User: The target is a bacterial Death-on-curing protein.

Target sequence: MSDAPSKSQLLIYQNEDGSIKIDVRFENETVWLTQPLIAELFQTSVPNVSMHLKNIFEEGELVPEATVKDFLTVRQEGARQVSRRLEYYNLDAIISVG

Starting binder: DEAEREERRAEKKRVKEVLRVVIRFIQRGNHSDEEIELVLKLFEEIPAQPPFSEKYKRLFSLLIALLRRRQ

In silico complex, binder last:
């Protein structure tokens, strides 16, 4: 029985060009974003976001088990659609990066 | 230095509180024009002073855009 997907709400974020479409997920009264979107929102690089998250977890400010979650995400890879598990970060992690 | 760190922590806490209200409305999906006005008023309670307001500006814009899309 799968509860998490049934509680999850997926919305698609588009930038002004329409050139980027990124899945935004809402679950357990929080938002879940991937690192690329976090980087875009704070106008920084993905490596920079990854570095901040690593420091946050090493310092014990946040617990990864409570702030990181995998979701299956359908992506186009060449001529095929592929479902991959991507890491999403919740509001606490997002704000801590910022 | 220490006072500045505590002020930043307090500000992040306030930002999270407002964002949780916005996220709750987005997730539930049934909101009226009055509820949207309430959310916008809560958004105004976040201090506009740099650096906190500028760094979170795009995140608020994302959530407000998603909130309006579900209206």
């Amino acid at each position: 029985m799968s509860d998490a997907p049934s509680k999850s709400q997926l919305l698609i974020y588009q930038n002004e060009d329409g050139s980027i479409k990124i899945d935004v997920r809402f679950e357990n009264e929080t938002v879940w974003l991937t690192q690329p979107l976090i980087a875009e929102l704070f106008q920084t690089s993905v490596p920079n976001v990854s570095m901040h998250l690593k420091n946050i977890f090493e310092e014990g400010e946040l617990v990864p088990e409570a702030t990181v979650k995998d979701f299956l995400t359908v992506r186009q890879e060449g001529a095929r659609q592929v479902s991959r598990r991507l890491e999403y970060y919740n509001l606490d992690a997002i704000i801590s990066v910022g | 230095d220490e006072a500045e760190r505590e002020e930043r922590r307090a500000e992040k806490k306030r930002v999270k509180e407002v964002l949780r209200v916005v996220i709750r409305f987005i997730q539930r999906g049934n909101h009226s024009d009055e509820e949207i006005e309430l959310v916008l008023k809560l958004f105004e309670e976040i201090p506009a002073q740099p650096p906190f307001s500028e760094k979170y500006k795009r995140l608020f814009s994302l959530l407000i855009a998603l909130l309006r899309r579900r209206q």

Expert: Every structure and effect on binding discussed here is a computed estimate, presumably reasonable but never measured.

User: The first trial changes the binder's Arg20 to Tyr, Ile23 to Trp, Gln27 to Trp and Arg58 to Trp. What happens?

Expert: This is predicted to be very harmful, and no reliable binding arrangement emerges. In the binder's first helix, Ile23 originally nestles among the target's Phe26, Val31 and Leu91, while Arg20 and Gln27 make polar contacts, as does Arg58 in the third helix. Bulky rings may crowd this surface and sacrifice those bonds.

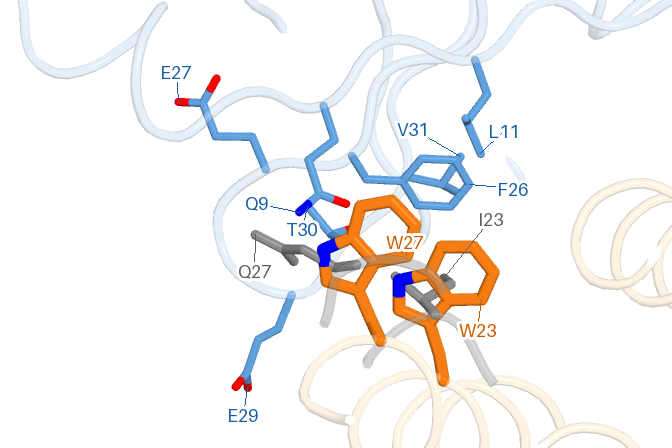
Ile23 to Trp and Gln27 to Trp, overlaid on the earlier pose near target Phe26 and Glu29, with old side chains gray, new ones orange and target residues blue. In every panel, a dashed line is a polar contact in that particular model; the discussion ignores those that don't recur across predictions.

User: What about Arg20 to Gln with Lys55 to Asn?

Expert: Expect a much stronger binder, which becomes the best design so far. Position 20 trades a salt bridge with the target's Asp92 for a hydrogen bond to its Glu29 backbone. In the third helix, Asn55 keeps lysine's contact with target Gly98 and adds Phe42. The shorter, neutral amides may let the helices settle closer, though neither replacement can take the credit alone.

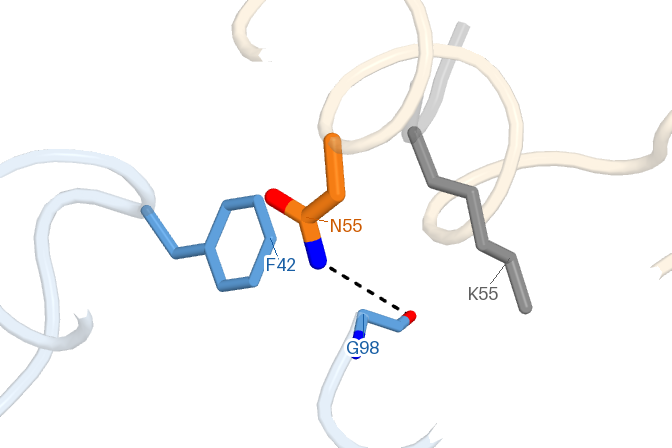
Lys55 to Asn beside target Phe42 and Gly98.

User: Next come Arg8 to His, Lys12 to Phe, Leu62 to Tyr and Leu63 to Asn.

Expert: The predicted harm is large, with no trustworthy placement of the binder. The third helix's Leu62 lies against target Tyr13, Ile22, Val24 and Leu41, and Leu63 against target Phe26. A larger ring and a polar amide plausibly fit this greasy patch poorly. Phenylalanine also cannot reproduce Lys12's salt bridge with target Glu61.

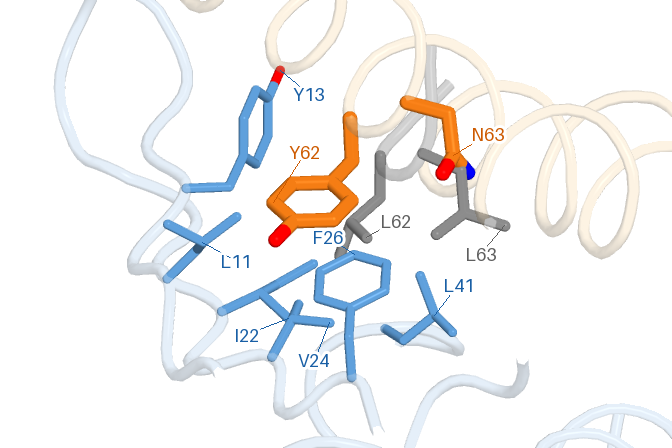
Leu62 to Tyr and Leu63 to Asn near target Val24, Phe26 and Leu41.

User: How do Arg24 to Lys, Ile26 to Ser, Tyr56 to Phe and Leu62 to Phe fare?

Expert: They are expected to give a far weaker binder. Lys24 still touches target Glu29 but lacks arginine's salt bridge, and little Ser26 loses isoleucine's hold on target Phe26. Phe62 shifts from the target's Tyr13, Ile22 and Val24 toward its Leu33. Phe56 adds contact with target Gly98, apparently too little to compensate.

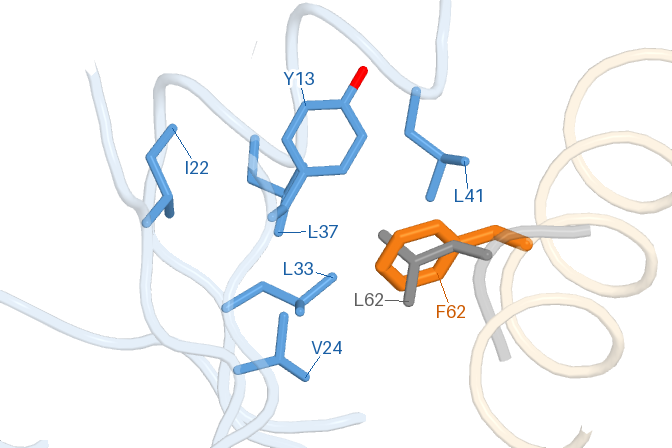
Leu62 to Phe among target Tyr13, Val24, Leu33 and Leu41.

User: And Ile26 to Phe, Phe52 to Glu, Arg58 to Gln and Arg70 to Lys?

Expert: Together they are predicted to be very harmful. Gln58 leaves the target's Leu41, Phe42 and Gln43 for its Tyr13 and Ile20, while Lys70 leaves target Leu11 to pair with Glu29. Such moves suggest the third helix sits differently. Phe26 retains contact with the target's own Phe26, but Glu52 loses touch with target Gly98.

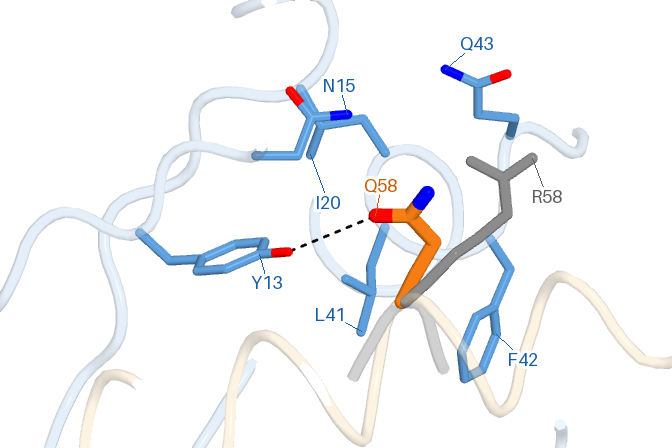
Arg58 to Gln with target Tyr13, Ile20, Leu41 and Gln43.

User: Suppose we take Leu19 to Ile and Asn55 to Lys.

Expert: Binding is predicted to be much weaker. In the first helix, Ile19 keeps target Leu91 but loses Ile95. Restoring Lys55 brings a hydrogen bond to the target's Gly98 backbone and gives up Phe42. The binder's Gln20 also releases target Glu29. New hydrogen bonds appear elsewhere, so simply adding them seems insufficient.

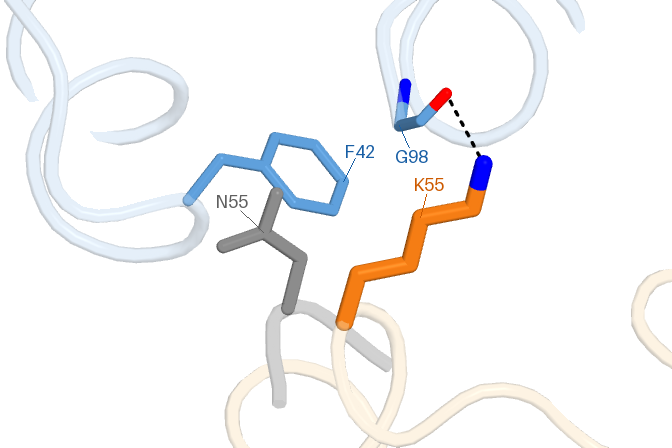
Asn55 to Lys near target Phe42 and Gly98.

User: What do Gln20 to His and Asn55 to Trp do?

Expert: They are predicted to do substantial harm. His20 preserves the bond to the target's Glu29 backbone, and Trp55 adds target Ile95 to asparagine's contacts. However, the binder's Lys12, Val15 and Lys16 lose contacts with target Glu61, Ile95 and Asp92, respectively. The added bulk may displace that stretch of the first helix.

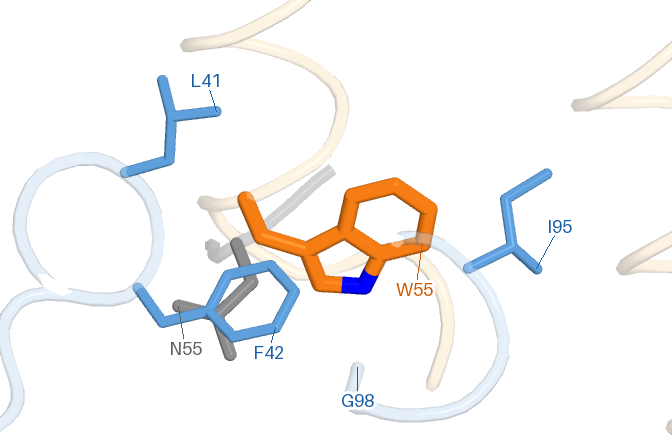
Asn55 to Trp beside target Phe42, Ile95 and Gly98.

User: How about Asn55 to Leu with Arg58 to Ser?

Expert: A far weaker binder is expected. Leu55 touches the same target residues as asparagine, but Ser58 reaches only Leu41, where arginine also spans Phe42 and Gln43. Serine is probably too short for this edge of the site. The binder's Lys12 and Gln20 lose their polar bonds as well.

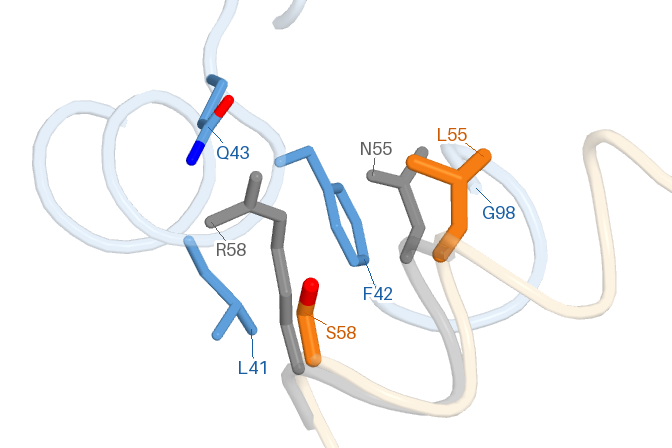
Asn55 to Leu and Arg58 to Ser near target Leu41, Phe42 and Gln43.

User: Now Lys12 to His, Leu19 to Met, Gln27 to Met and Leu66 to Ile?

Expert: This set is predicted to be helpful and becomes the best design so far. In the first helix, Met27 gives up glutamine's bond to the target's Glu29 backbone and lies along Phe26 and Glu27, where a flexible nonpolar chain may fit well. His12 keeps target Ile95, Met19 keeps Leu91, and Ile66 keeps Tyr13, Val24 and Phe26, though each sheds a contact. The binder's Gln20 loses its hydrogen bond while Arg58 gains one to target Gln43, so contacts only partly explain the gain.

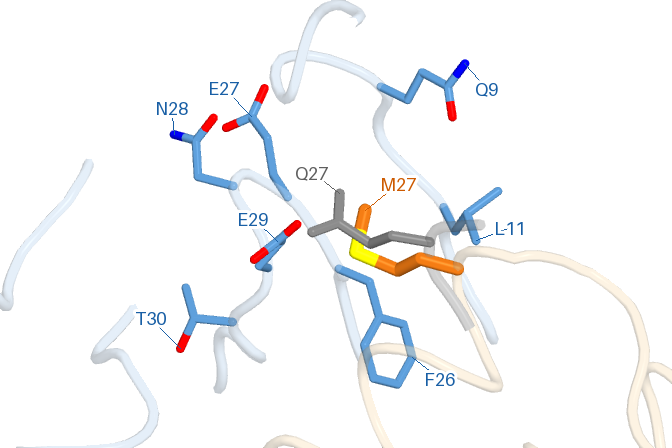
Gln27 to Met beside target Gln9, Phe26 and Glu27.

User: What follows from Leu40 to Glu and Ala65 to Pro?

Expert: The result is an expected stronger binder, now the best design so far. Neither position 40, in the second helix, nor 65, in the third, steadily touches the target before or after. Yet the binder's Gln20 regains the target's Glu29 backbone, and Leu62 reaches target Leu33. The effect is presumably indirect, perhaps because proline, which usually disturbs helices, adjusts the third helix's shape.

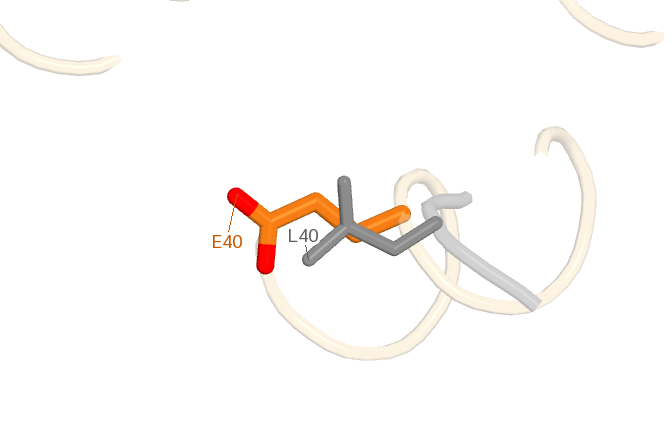
Leu40 to Glu, with no target residue near enough to draw.

User: Consider Ile23 to Thr, Arg24 to Lys, Arg58 to Ala and Arg70 to Tyr.

Expert: These are predicted to be very harmful. Smaller, more polar Thr23 loses the target's Val31 and Leu91, likely leaving a hydrophobic spot underfilled. Lys24 only grazes target Glu29, Ala58 cannot hydrogen-bond to Gln43 as arginine does, and Tyr70 keeps target Leu11 but loses Tyr13.

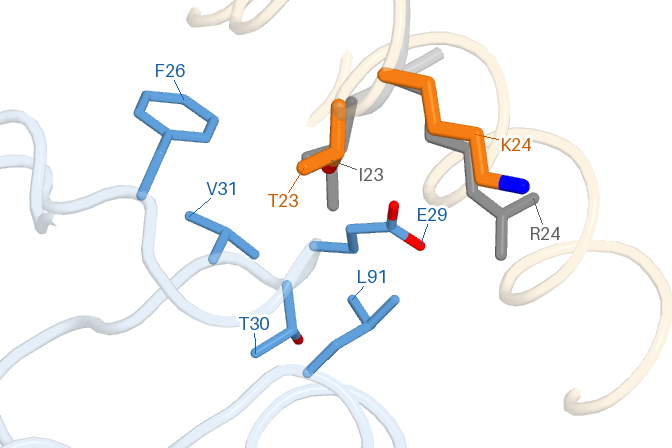
Ile23 to Thr and Arg24 to Lys near target Glu29, Val31 and Leu91.

User: What of Arg24 to Ile, Asn55 to Asp, Leu62 to His and Arg70 to Gln?

Expert: Much weaker binding is expected, and the complex has no dependable predicted arrangement. Isoleucine cannot form Arg24's salt bridge with target Glu29, and histidine would bring polarity to Leu62's place among target Val24, Leu33 and Leu41. Either could matter, as could the other replacements.

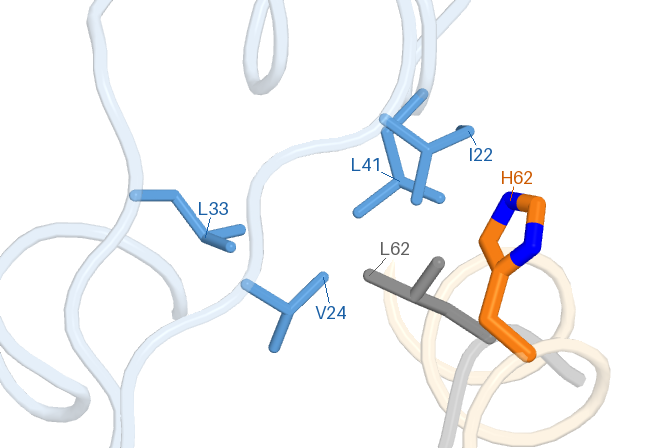
Leu62 to His, overlaid on the earlier pose near target Val24, Leu33 and Leu41.

User: And Met27 to Tyr with Leu62 to Ile?

Expert: The pair is predicted to be strongly harmful. Tyr27 abandons the target's Gln9, Phe26 and Glu27 for Glu29, which loses its bonds to the binder's Gln20 and Arg24. Ile62 swaps target Val24 and Leu33 for Tyr13. As isoleucine is just as greasy as leucine, shape may matter here.

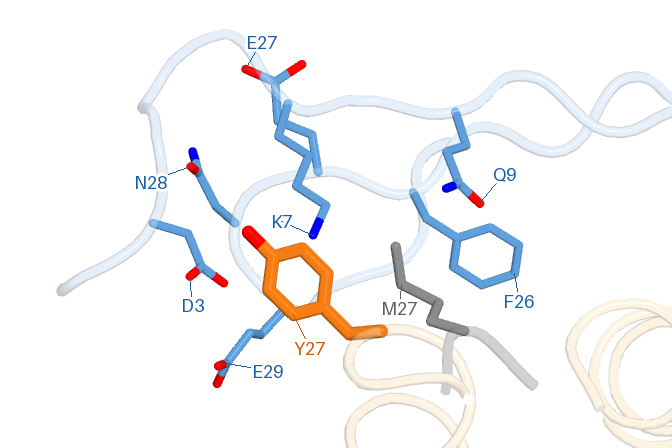
Met27 to Tyr near target Phe26, Glu27 and Glu29.

User: What happens with Asn55 to Gln and Arg70 to Leu?

Expert: The binder is expected to be much weaker. Gln55 keeps asparagine's contacts and adds a hydrogen bond to the target's Gly98 backbone. At the end of the third helix, though, the shorter Leu70 holds only target Leu11. Both it and Ile66 lose target Tyr13, which may loosen that end.

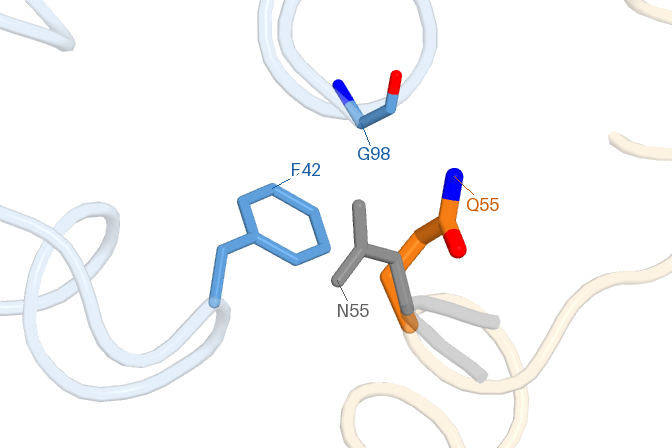
Asn55 to Gln beside target Phe42 and Gly98.

User: How does His12 to Asn with Arg70 to Met turn out?

Expert: It is predicted to be very harmful. Asn12 still meets target Ile95, but Met70 leaves target Leu11 and Tyr13 and merely brushes Gln9. The binder's Ile66 loses Tyr13, and Gln20 loses its hydrogen bond. Arginine's long chain and flat charged tip may suit these target strands better.

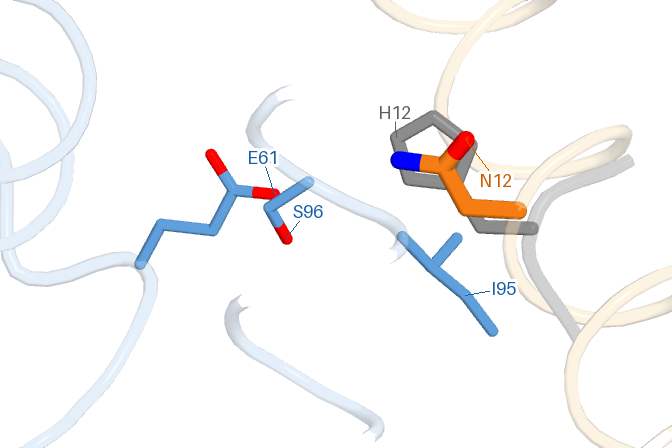
His12 to Asn near target Glu61, Ile95 and Ser96.

User: Take Val15 to Tyr, Arg24 to Phe, Arg58 to Lys and Arg70 to Leu.

Expert: Predicted binding is far weaker. Neither new ring in the first helix finds a lasting partner, costing Val15's contact with target Ile95 and Arg24's salt bridge with target Glu29. Lys58 bonds to the target's Phe42 backbone instead of Gln43, and Leu70 again misses Tyr13.

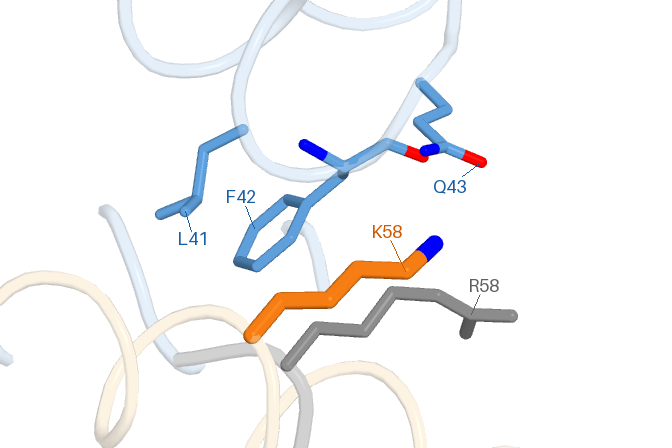
Arg58 to Lys beside target Leu41, Phe42 and Gln43.

User: What about Ile26 to Leu, Leu63 to Met, Ile66 to Ser and Arg70 to Gln?

Expert: The expected harm is severe, leaving the binder without a convincing placement. Its Ile26, Leu63 and Ile66 all surround the target's Phe26, with Ile66 also covering Tyr13 and Val24. Small, polar serine is a plausible cause, although the whole cluster changes at once.

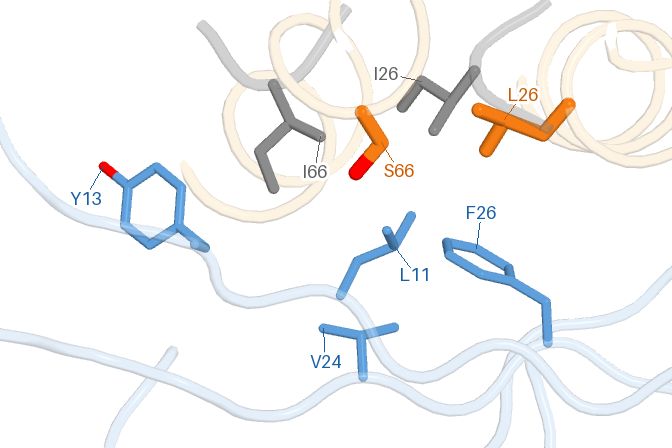
Ile66 to Ser and Ile26 to Leu near target Tyr13, Val24 and Phe26.

User: And Lys16 to His with Phe52 to Tyr?

Expert: This is predicted to be harmful, though less so than the other setbacks. In the first helix, His16 gains target Leu91 but turns lysine's salt bridge with Asp92 into a hydrogen bond. Position 52 only skims target Gly98 either way, so the lost charge pairing is the likelier explanation.

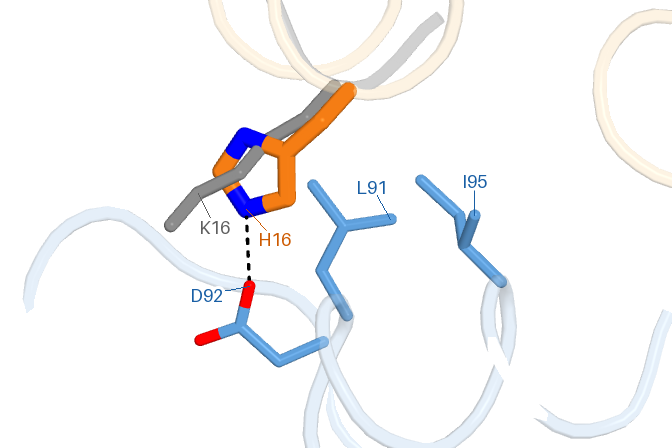
Lys16 to His beside target Leu91, Asp92 and Ile95.

User: Which design is best overall?

Expert: It is the one carrying Lys12 to His, Leu19 to Met, Arg20 to Gln, Gln27 to Met, Leu40 to Glu, Lys55 to Asn, Ala65 to Pro and Leu66 to Ile. It is expected to bind much more strongly than the starting design, with a confidently modelled interface.

Final binder: DEAEREERRAEHKRVKEVMQVVIRFIMRGNHSDEEIELVEKLFEEIPAQPPFSENYKRLFSLLIPILRRRQ

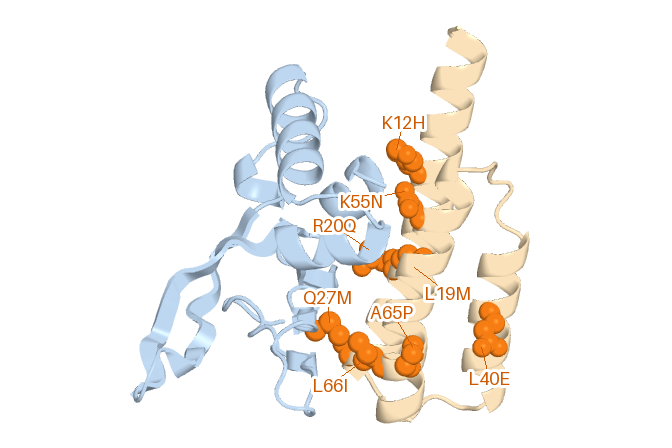
The final complex, with the target pale blue, the binder pale orange and side chains that differ from the start as orange spheres.

User: What does this target want from a binder?

Expert: The predictions favor medium-sized nonpolar side chains at the center. The binder's Ile23, Ile26, Met27, Leu63 and Ile66 gather around target Phe26, while Leu59 and Leu62 cover target Leu41. Nearby, the binder's Val15 and Met19 meet target Ile95 and Leu91.

Around the rim, they favor positive charges at binder positions 16 and 24, facing target Asp92 and Glu29. They also favor Gln20 at the target's Glu29 backbone, compact Asn55 beside its Phe42, and long arginines at 58 and 70, reaching its Gln43 and Tyr13.

They argue against bulky rings or polar side chains at 23 and 62, serine in the hydrophobic center, and replacing the arginines at 24, 58 and 70. Since every trial combines replacements, each preference remains an inference.